# A nanobody on the helical face of a DNA polymerase beta domain protein

The surface covered by our nanobody consisted mostly of two helical stretches and the loops flanking one of them, with exposed leucines and alanines bordered by acidic side chains. It belonged to a DNA polymerase beta domain protein region from Ktedonobacterales. Every structure here was computed, and every binding outcome was inferred from those models, with nothing measured.

The target sequence: MHERGMNVPRGNARTDVSHIAHKVIAEYRRIGGFAFGYGQGSVFVGFSQDSDLDINLVWERACPPQRSERPVVLLCDSGHEPVQFDEASLALDKLWVDGRQVDVVHHSRKTFDNWLEHIHRGDGWQESVWPLPLFAVSGFFYGVLLDDAHGDGALAHAALALFPDALIHKTHEALARNFPF

The starting nanobody: QVQLQESGGGLVQAGGSLKLSCTASGLTTNRAVLGWFRQIARKKREFVASIFVENGRTNYLDSVKGRFIISRDDAKNTLYLQMNSLKPEDTAVYYCAALALYYEDDEERFRYYWGQGTQVTVSS

Structure prediction before any mutation:
Amino acid sequence: MHERGMNVPRGNARTDVSHIAHKVIAEYRRIGGFAFGYGQGSVFVGFSQDSDLDINLVWERACPPQRSERPVVLLCDSGHEPVQFDEASLALDKLWVDGRQVDVVHHSRKTFDNWLEHIHRGDGWQESVWPLPLFAVSGFFYGVLLDDAHGDGALAHAALALFPDALIHKTHEALARNFPF
Amino acid sequence: QVQLQESGGGLVQAGGSLKLSCTASGLTTNRAVLGWFRQIARKKREFVASIFVENGRTNYLDSVKGRFIISRDDAKNTLYLQMNSLKPEDTAVYYCAALALYYEDDEERFRYYWGQGTQVTVSS
């Protein structure tokens, strides 16, 4: 998580974020197998002028697109080099798009659904893989759906809204377990 | 196998009412969220209302609160949406959807189900 920027963008920051996010998603979805995308963090919800945009893309594929498939060179502003991190549980592109830093995190549908299963069962804090299901689902739930043509993102969000104690209760349990007193 | 079938759509004058139905054949778990979504041409699907079968809790899109009522008949495994005080901006294809947790092959798995949609047209 990057620190918040010292300068708050002036003017229509919501418009810039929306245009950048749609531009980014439009290029990634050309790969095929795209399910839905969402933005997370204070920039998308309008509480901060944090310089980083955090975009999450969910894919119908068994694995996220390989680093060579991802359009990071096409998207990244000239004068900046994109950085890609592909490790066991993380597929991440760090880009500059139209003067903004953009982090694009990729998930398979199976990974996303596994987070929901853990939250529904009440054990989303106990998973040893990063990101923890509780934190991942919180980012999705309080974030902004950016592209969801098939509706599955909206359906998952609607389900989470009706699991009212799953996020709150498990957050309290996780805090109590990790900070007992 | 879960199949969702909507009915009850049609043409209605502004201020009128319609009741949509969705039969959820094969849905055998109460660990499910059922919902109604709508889609206006060339726009994304919009959440309208949902109900958690296990405990009956509901949620609504702000613009339909007080006008639309989601309900379910447990015996018939049928989801309803009573739509009152309809406005032209409520014109859309309405979809029934379910996110259900099943116990399959000694594992619990979420399944996403969508109906085929029913047209609601509200004339001014």
């Amino acid at each position: 998580m990057h620190e918040r920027g010292m300068n708050v963008p002036r003017g229509n920051a919501r418009t810039d974020v929306s245009h950048i996010a749609h531009k980014v998603i439009a290029e990634y979805r050309r790969i095929g197998g795209f399910a839905f995308g969402y933005g997370q963090g204070s920039v998308f919800v309008g509480f901060s002028q944090d310089s980083d945009l955090d975009i999450n893309l969910v894919w119908e594929r068994a694995c996220p697109p390989q680093r060579s498939e991802r359009p990071v060179v096409l998207l990244c502003d000239s004068g900046h080099e994109p950085v890609q991190f592909d490790e066991a549980s993380l597929a991440l592109d760090k880009l500059w798009v139209d003067g903004r830093q953009v982090d694009v995190v990729h998930h398979s549908r199976k990974t996303f659904d596994n987070w929901l299963e853990h939250i529904h069962r009440g054990d989303g804090w106990q998973e040893s893989v990063w990101p923890l299901p509780l934190f991942a689902v919180s980012g999705f739930f309080y974030g902004v759906l950016l592209d969801d043509a098939h509706g599955d993102g909206a359906l998952a969000h609607a389900a989470l809204a009706l699991f009212p104690d799953a996020l709150i209760h498990k957050t309290h349990e996780a805090l109590a377990r990790n900070f007992p007193f | 196998q879960v199949q969702l079938q909507e009915s009850g759509g049609g043409l209605v004058q502004a201020g009128g009412s319609l009741k949509l139905s969705c039969t959820a054949s094969g849905l055998t778990t109460n660990r499910a969220v059922l919902g109604w979504f709508r889609q206006i041409a060339r726009k994304k699907r919009e959440f309208v209302a949902s109900i958690f079968v296990e405990n009956g809790r509901t949620n609504y899109l702000d613009s339909v609160k007080g006008r639309f009522i989601i309900s379910r008949d447990d015996a018939k495994n049928t989801l309803y949406l009573q739509m009152n005080s309809l406005k032209p901006e409520d014109t859309a294809v309405y979809y029934c959807a379910a996110l259900a947790l099943y116990y399959e092959d000694d594992e619990e798995r979420f399944r996403y189900y969508w109906g085929q949609g029913t047209q609601v047209t509200v004339s001014s």

Numbering ran sequentially along each chain, without an antibody numbering scheme. At the start, the binder's F37, A97, L99, Y112 and W114 gathered around target L155, while its V33 and F52 lay against target L162. Binder F110 reached the other helix at L116 and E117. Each variant was built on the best design so far, the working design, and compared with it.

## 1. Position 112

Changing Y to W at position 112, in CDR3, ranked lower. The tyrosine had hydrogen-bonded to target D113 and rested against D113, D152 and L155. With tryptophan, the complex could not be modelled reliably. A larger ring with its hydrogen-bond donor in a different place may have fitted poorly, and the tyrosine stayed.

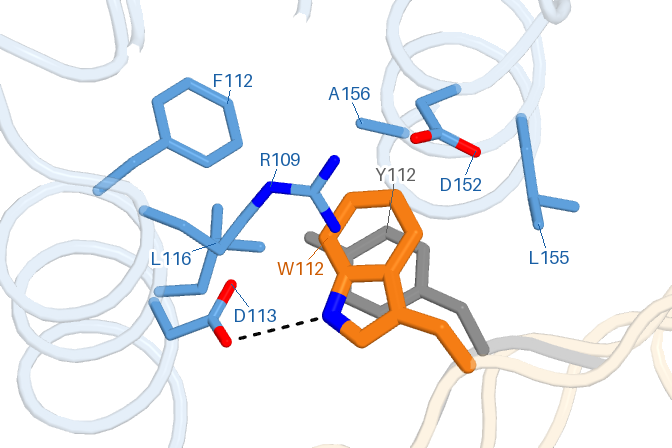
Y to W at position 112 near target D113, D152 and L155, with the old side chain gray, the new one orange and target residues blue. Dashes in these pictures mark polar contacts in a single prediction; the text counts only contacts that most of the models share.

## 2. Positions 101 and 112

L to E at position 101, together with Y to F at position 112, came out behind in the prediction. Both lay in CDR3, where L101 had only grazed target H120. Phenylalanine lacks the hydroxyl that presumably bonded to target D113, but the new glutamate could also have been responsible. No dependable binding arrangement emerged, and neither mutation was kept.

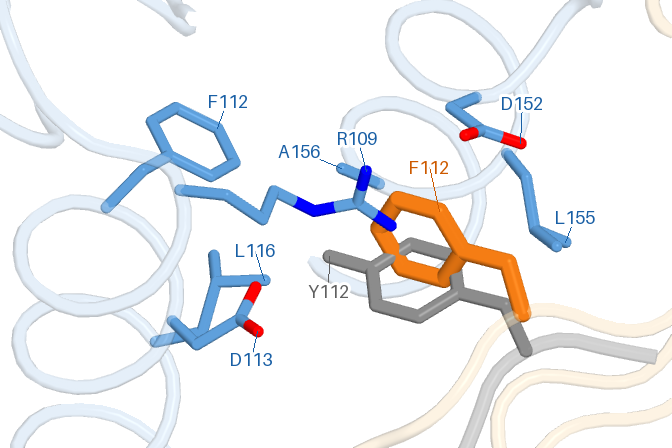
Y to F at position 112, with target D113, D152 and L155.

## 3. Position 57

Predicted affinity fell with R to H at position 57, in CDR2. The arginine had merely brushed target L162 and P164, yet the histidine variant had no trustworthy placement. Such faint contacts did not explain the loss, and the mutation was dropped.

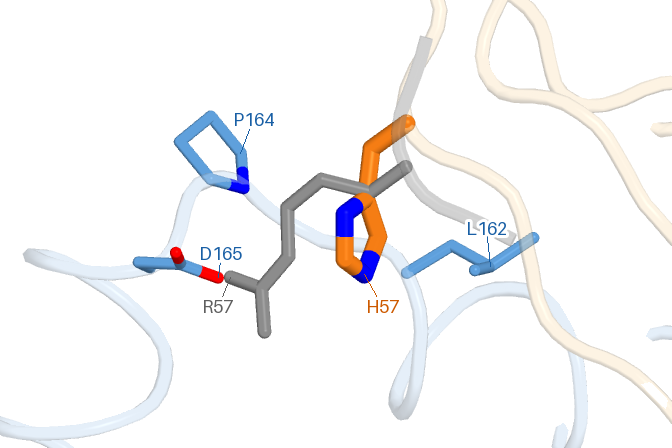
R to H at position 57, beside target L162, P164 and D165.

## 4. Positions 51 and 112

The next variant paired I to Q at position 51 with Y to R at position 112, and computed binding went down. I51, in CDR2, had scarcely reached target L162. Arginine might have paired with target D113 or D152, but the model settled on no convincing complex. Losing the tyrosine ring or making position 51 polar could each have mattered. Both mutations were set aside.

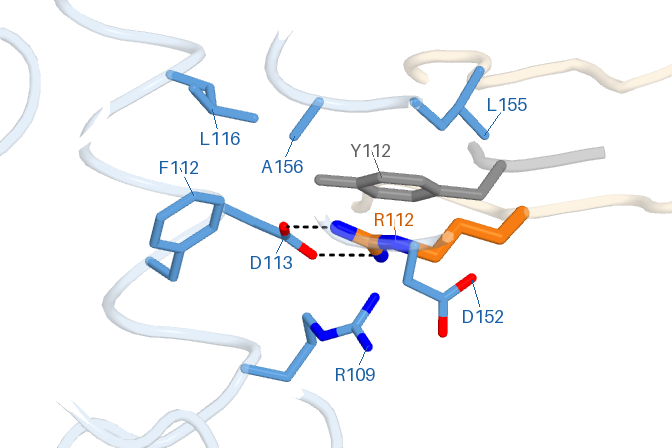
Y to R at position 112, with target D113, D152 and L155.

## 5. Positions 108 and 112

E to P at position 108, combined with Y to Q at position 112, was expected to hurt. E108 had been in marginal contact with target E117 and R121, and the variant's position on the target was uncertain. Proline could have distorted CDR3, while glutamine offered hydrogen bonding without a ring to cover target L155. We still had the starting sequence as the working design.

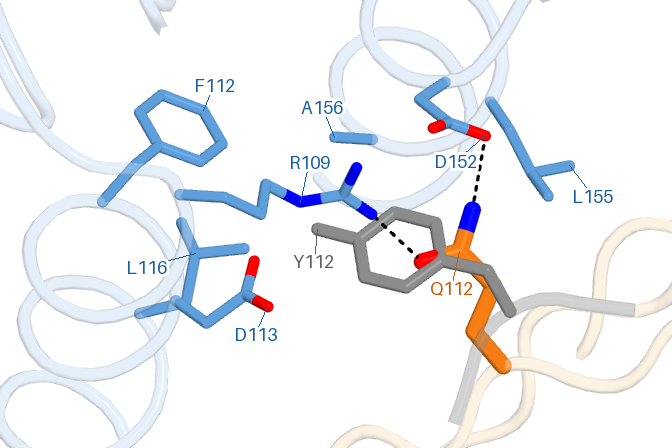
Y to Q at position 112, with target D113, D152 and L155.

## 6. Positions 52 and 110

With F to I at position 52 and F to M at position 110, the ranking hardly moved. Isoleucine in CDR2 still lay against target L162. Methionine in CDR3 preserved the contacts with target L116 and E117, and its backbone formed a hydrogen bond to E117. Other hydrophobic side chains thus seemed acceptable, at least as a pair, but were not carried forward.

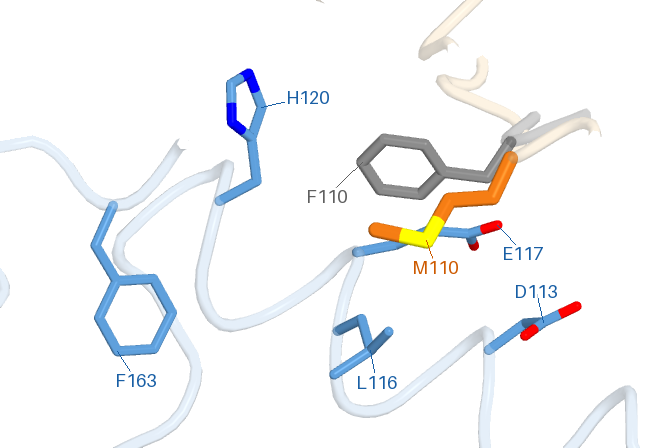
F to M at position 110, near target L116, E117 and H120.

## 7. Position 57

R to D at position 57 ranked higher and entered the working design. Aspartate retained only a glancing contact with target L162 and no longer reached P164, so the contacts did not account for the gain. Simply removing arginine was not an explanation either, since histidine had come out behind.

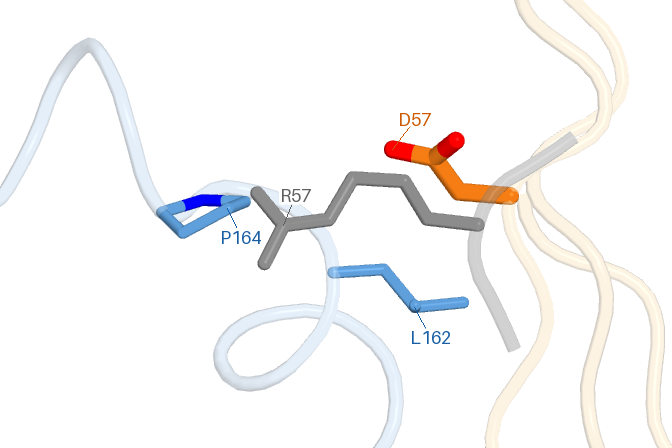
R to D at position 57, beside target L162 and P164.

## 8. Position 30

N to D at position 30, in CDR1, left computed binding about level. Neither side chain made a lasting contact with the target, which fitted the lack of effect. The working design kept its asparagine.

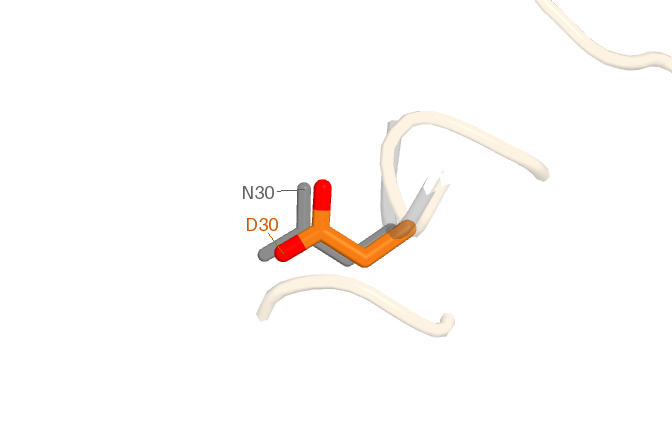
N to D at position 30, with no target residue close enough to show.

## 9. Position 110

For F to D at position 110, predicted affinity fell sharply. In the working design, the ring lay across target L116, E117 and H120, with a backbone hydrogen bond to E117. The aspartate variant yielded no credible complex and was discarded. Unlike methionine, aspartate probably left the leucine uncovered while bringing a negative charge close to the target's glutamate.

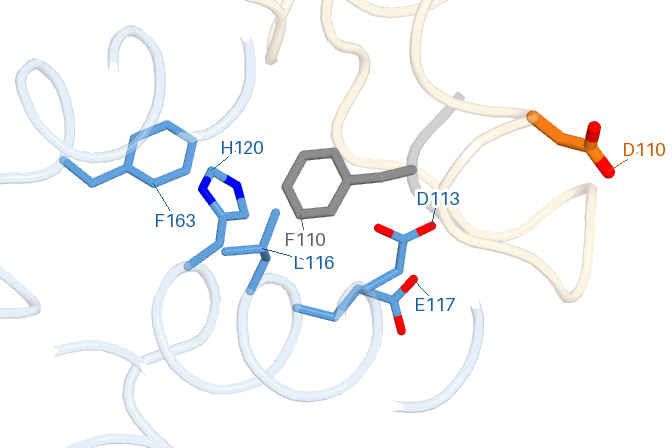
F to D at position 110, with the variant overlaid on the earlier design's pose near target L116, E117 and H120.

## 10. Positions 30 and 103

N to D at position 30, this time with Y to D at position 103 in CDR3, came out far ahead in the prediction. Both mutations were adopted. Neither position held a steady target contact before or after. Elsewhere, binder E54 gained a hydrogen bond to target H120, and binder Y112 came to rest on target R109.

The effect was presumably indirect, perhaps through loop shape or overall charge. Because D30 alone had been neutral, the result pointed to D103 or to the combination, but D103 was never tried separately.

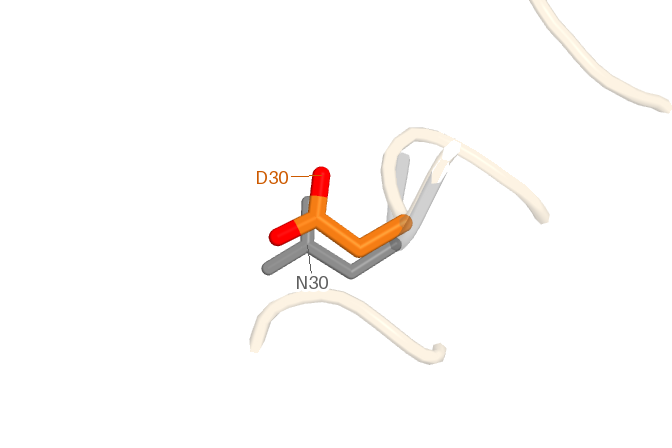
N to D at position 30, without any target residue near enough to be drawn.

## 11. Position 52

Computed binding went up with F to Y at position 52, and the tyrosine joined the working design. Phenylalanine had by then been touching target H120, L162 and F163. Tyrosine lay against L162 and P164 and hydrogen-bonded to H120, while binder E54 lost its bond to that histidine. The likely advantage was one side chain providing both hydrophobic cover and a polar partner.

Other contacts shifted too. Binder R45 settled against target H150, binder Y112 left target R109, and a close approach between two positive charges, binder R109 and target K110, disappeared.

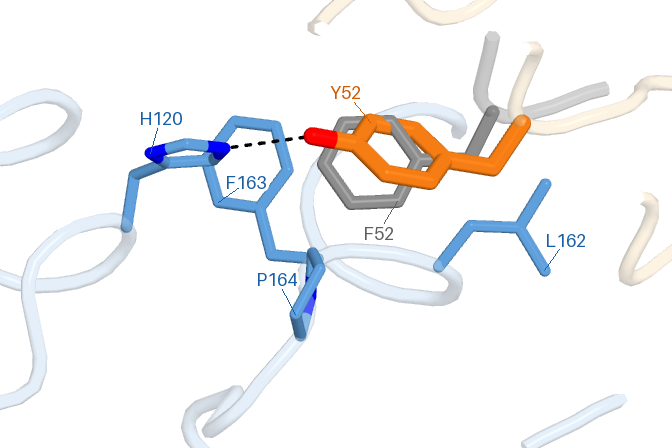
F to Y at position 52, among target H120, L162, F163 and P164.

## 12. Position 59

N to D at position 59, in CDR2, made little difference to the ranking. Both residues leaned on target L162, suggesting that their similar shape mattered more than charge. The mutation was not retained.

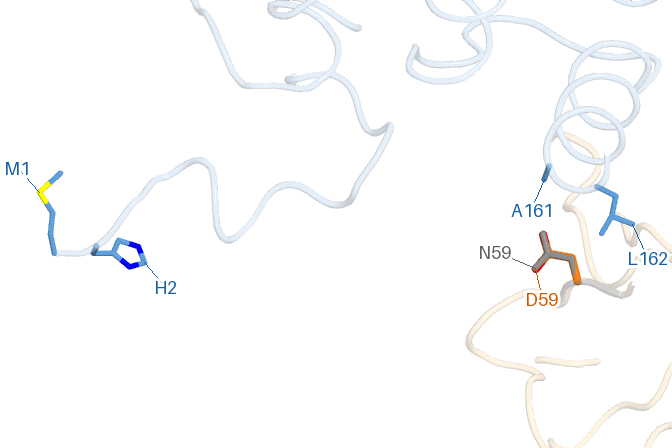
N to D at position 59, near target A161 and L162.

## 13. Position 51

Predicted affinity held roughly steady with I to V at position 51. Either residue only skimmed target L162, so removing one carbon apparently cost little. Isoleucine remained.

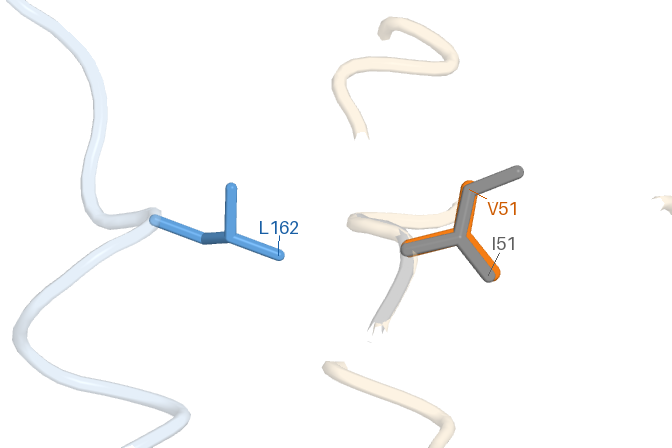
I to V at position 51, beside target L162.

## 14. Positions 112 and 113

Y to N at position 112 and Y to N at position 113, both in CDR3, together ranked lower and were not kept. N112 still touched target L155 but lost the hydrogen bond to target D113 and the packing against D113 and D152. The binder's position 113 lost its light touch on L155, and binder R109 again approached target K110. Asparagine at 112 was plausibly too short to span the site, although the two mutations could not be separated.

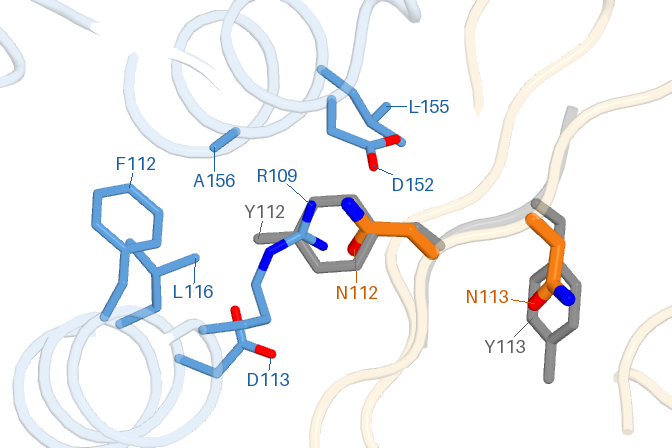
Y to N at positions 112 and 113, with target D113, D152 and L155.

## 15. Position 50

S to R at position 50, in CDR2, was expected to hurt badly, and the serine stayed. Serine had lain just within reach of target A158 and L162. Arginine pressed against A158 and hydrogen-bonded to its backbone, but binder V33 lost target L162, and binder R45 lost both its packing and its hydrogen bond with target H150. Binder R109 also moved close to target K110. The long side chain seemed to gain its own contacts by dislodging others.

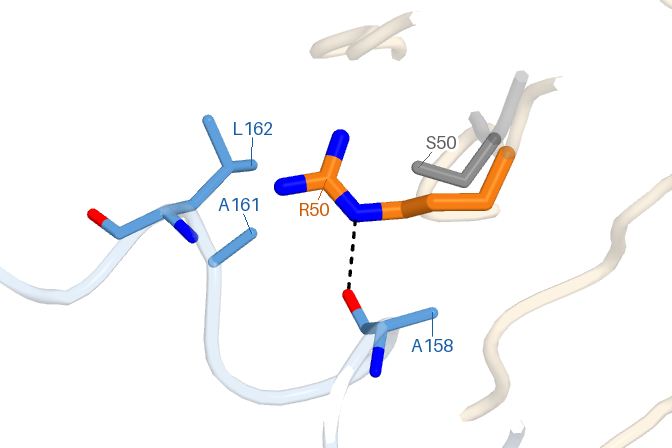
S to R at position 50, near target A158, A161 and L162.

## What this target wanted

The best design was variant 11, carrying D30, Y52, D57 and D103. It ranked far higher than the start, with a confidently predicted interface.

The final sequence: QVQLQESGGGLVQAGGSLKLSCTASGLTTDRAVLGWFRQIARKKREFVASIYVENGDTNYLDSVKGRFIISRDDAKNTLYLQMNSLKPEDTAVYYCAALALYDEDDEERFRYYWGQGTQVTVSS

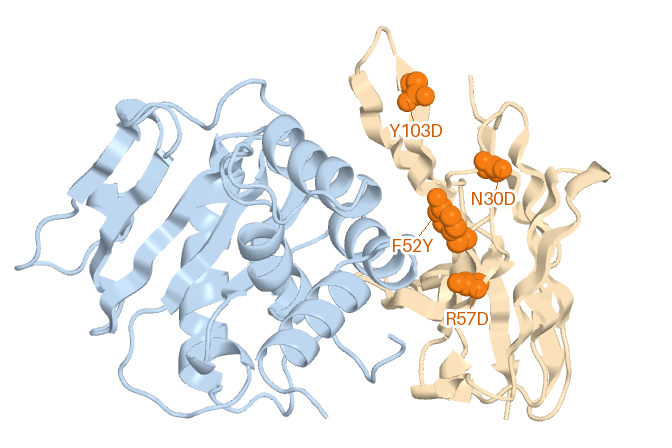
The whole final complex, with the target pale blue, the binder pale orange and the side chains that differ from the start as orange spheres.

The predictions favored hydrophobic cover over target L155, A158, A159 and L162, supplied by binder V33, F37, F47, A97, L99 and W114. Polar contacts bordered it: binder K44 and R45 bonded to the backbone of target L145 and H150, W114 bonded to D152, and E108 formed a salt bridge with R121.

At binder position 52, the models preferred tyrosine, which covered target L162 and bonded to H120. Position 110 suited a sizeable hydrophobic side chain against target L116. Position 112 did best as tyrosine, spanning target D113, D152 and L155, though only tryptophan was tried there as a lone replacement. Aspartates were favored at 57 and, as a pair, at 30 and 103, for reasons their own contacts did not reveal.

The predictions argued against histidine at 57, replacing Y112, putting an acid at 110, and crowding position 50, where a small side chain appeared to let the surrounding contacts form.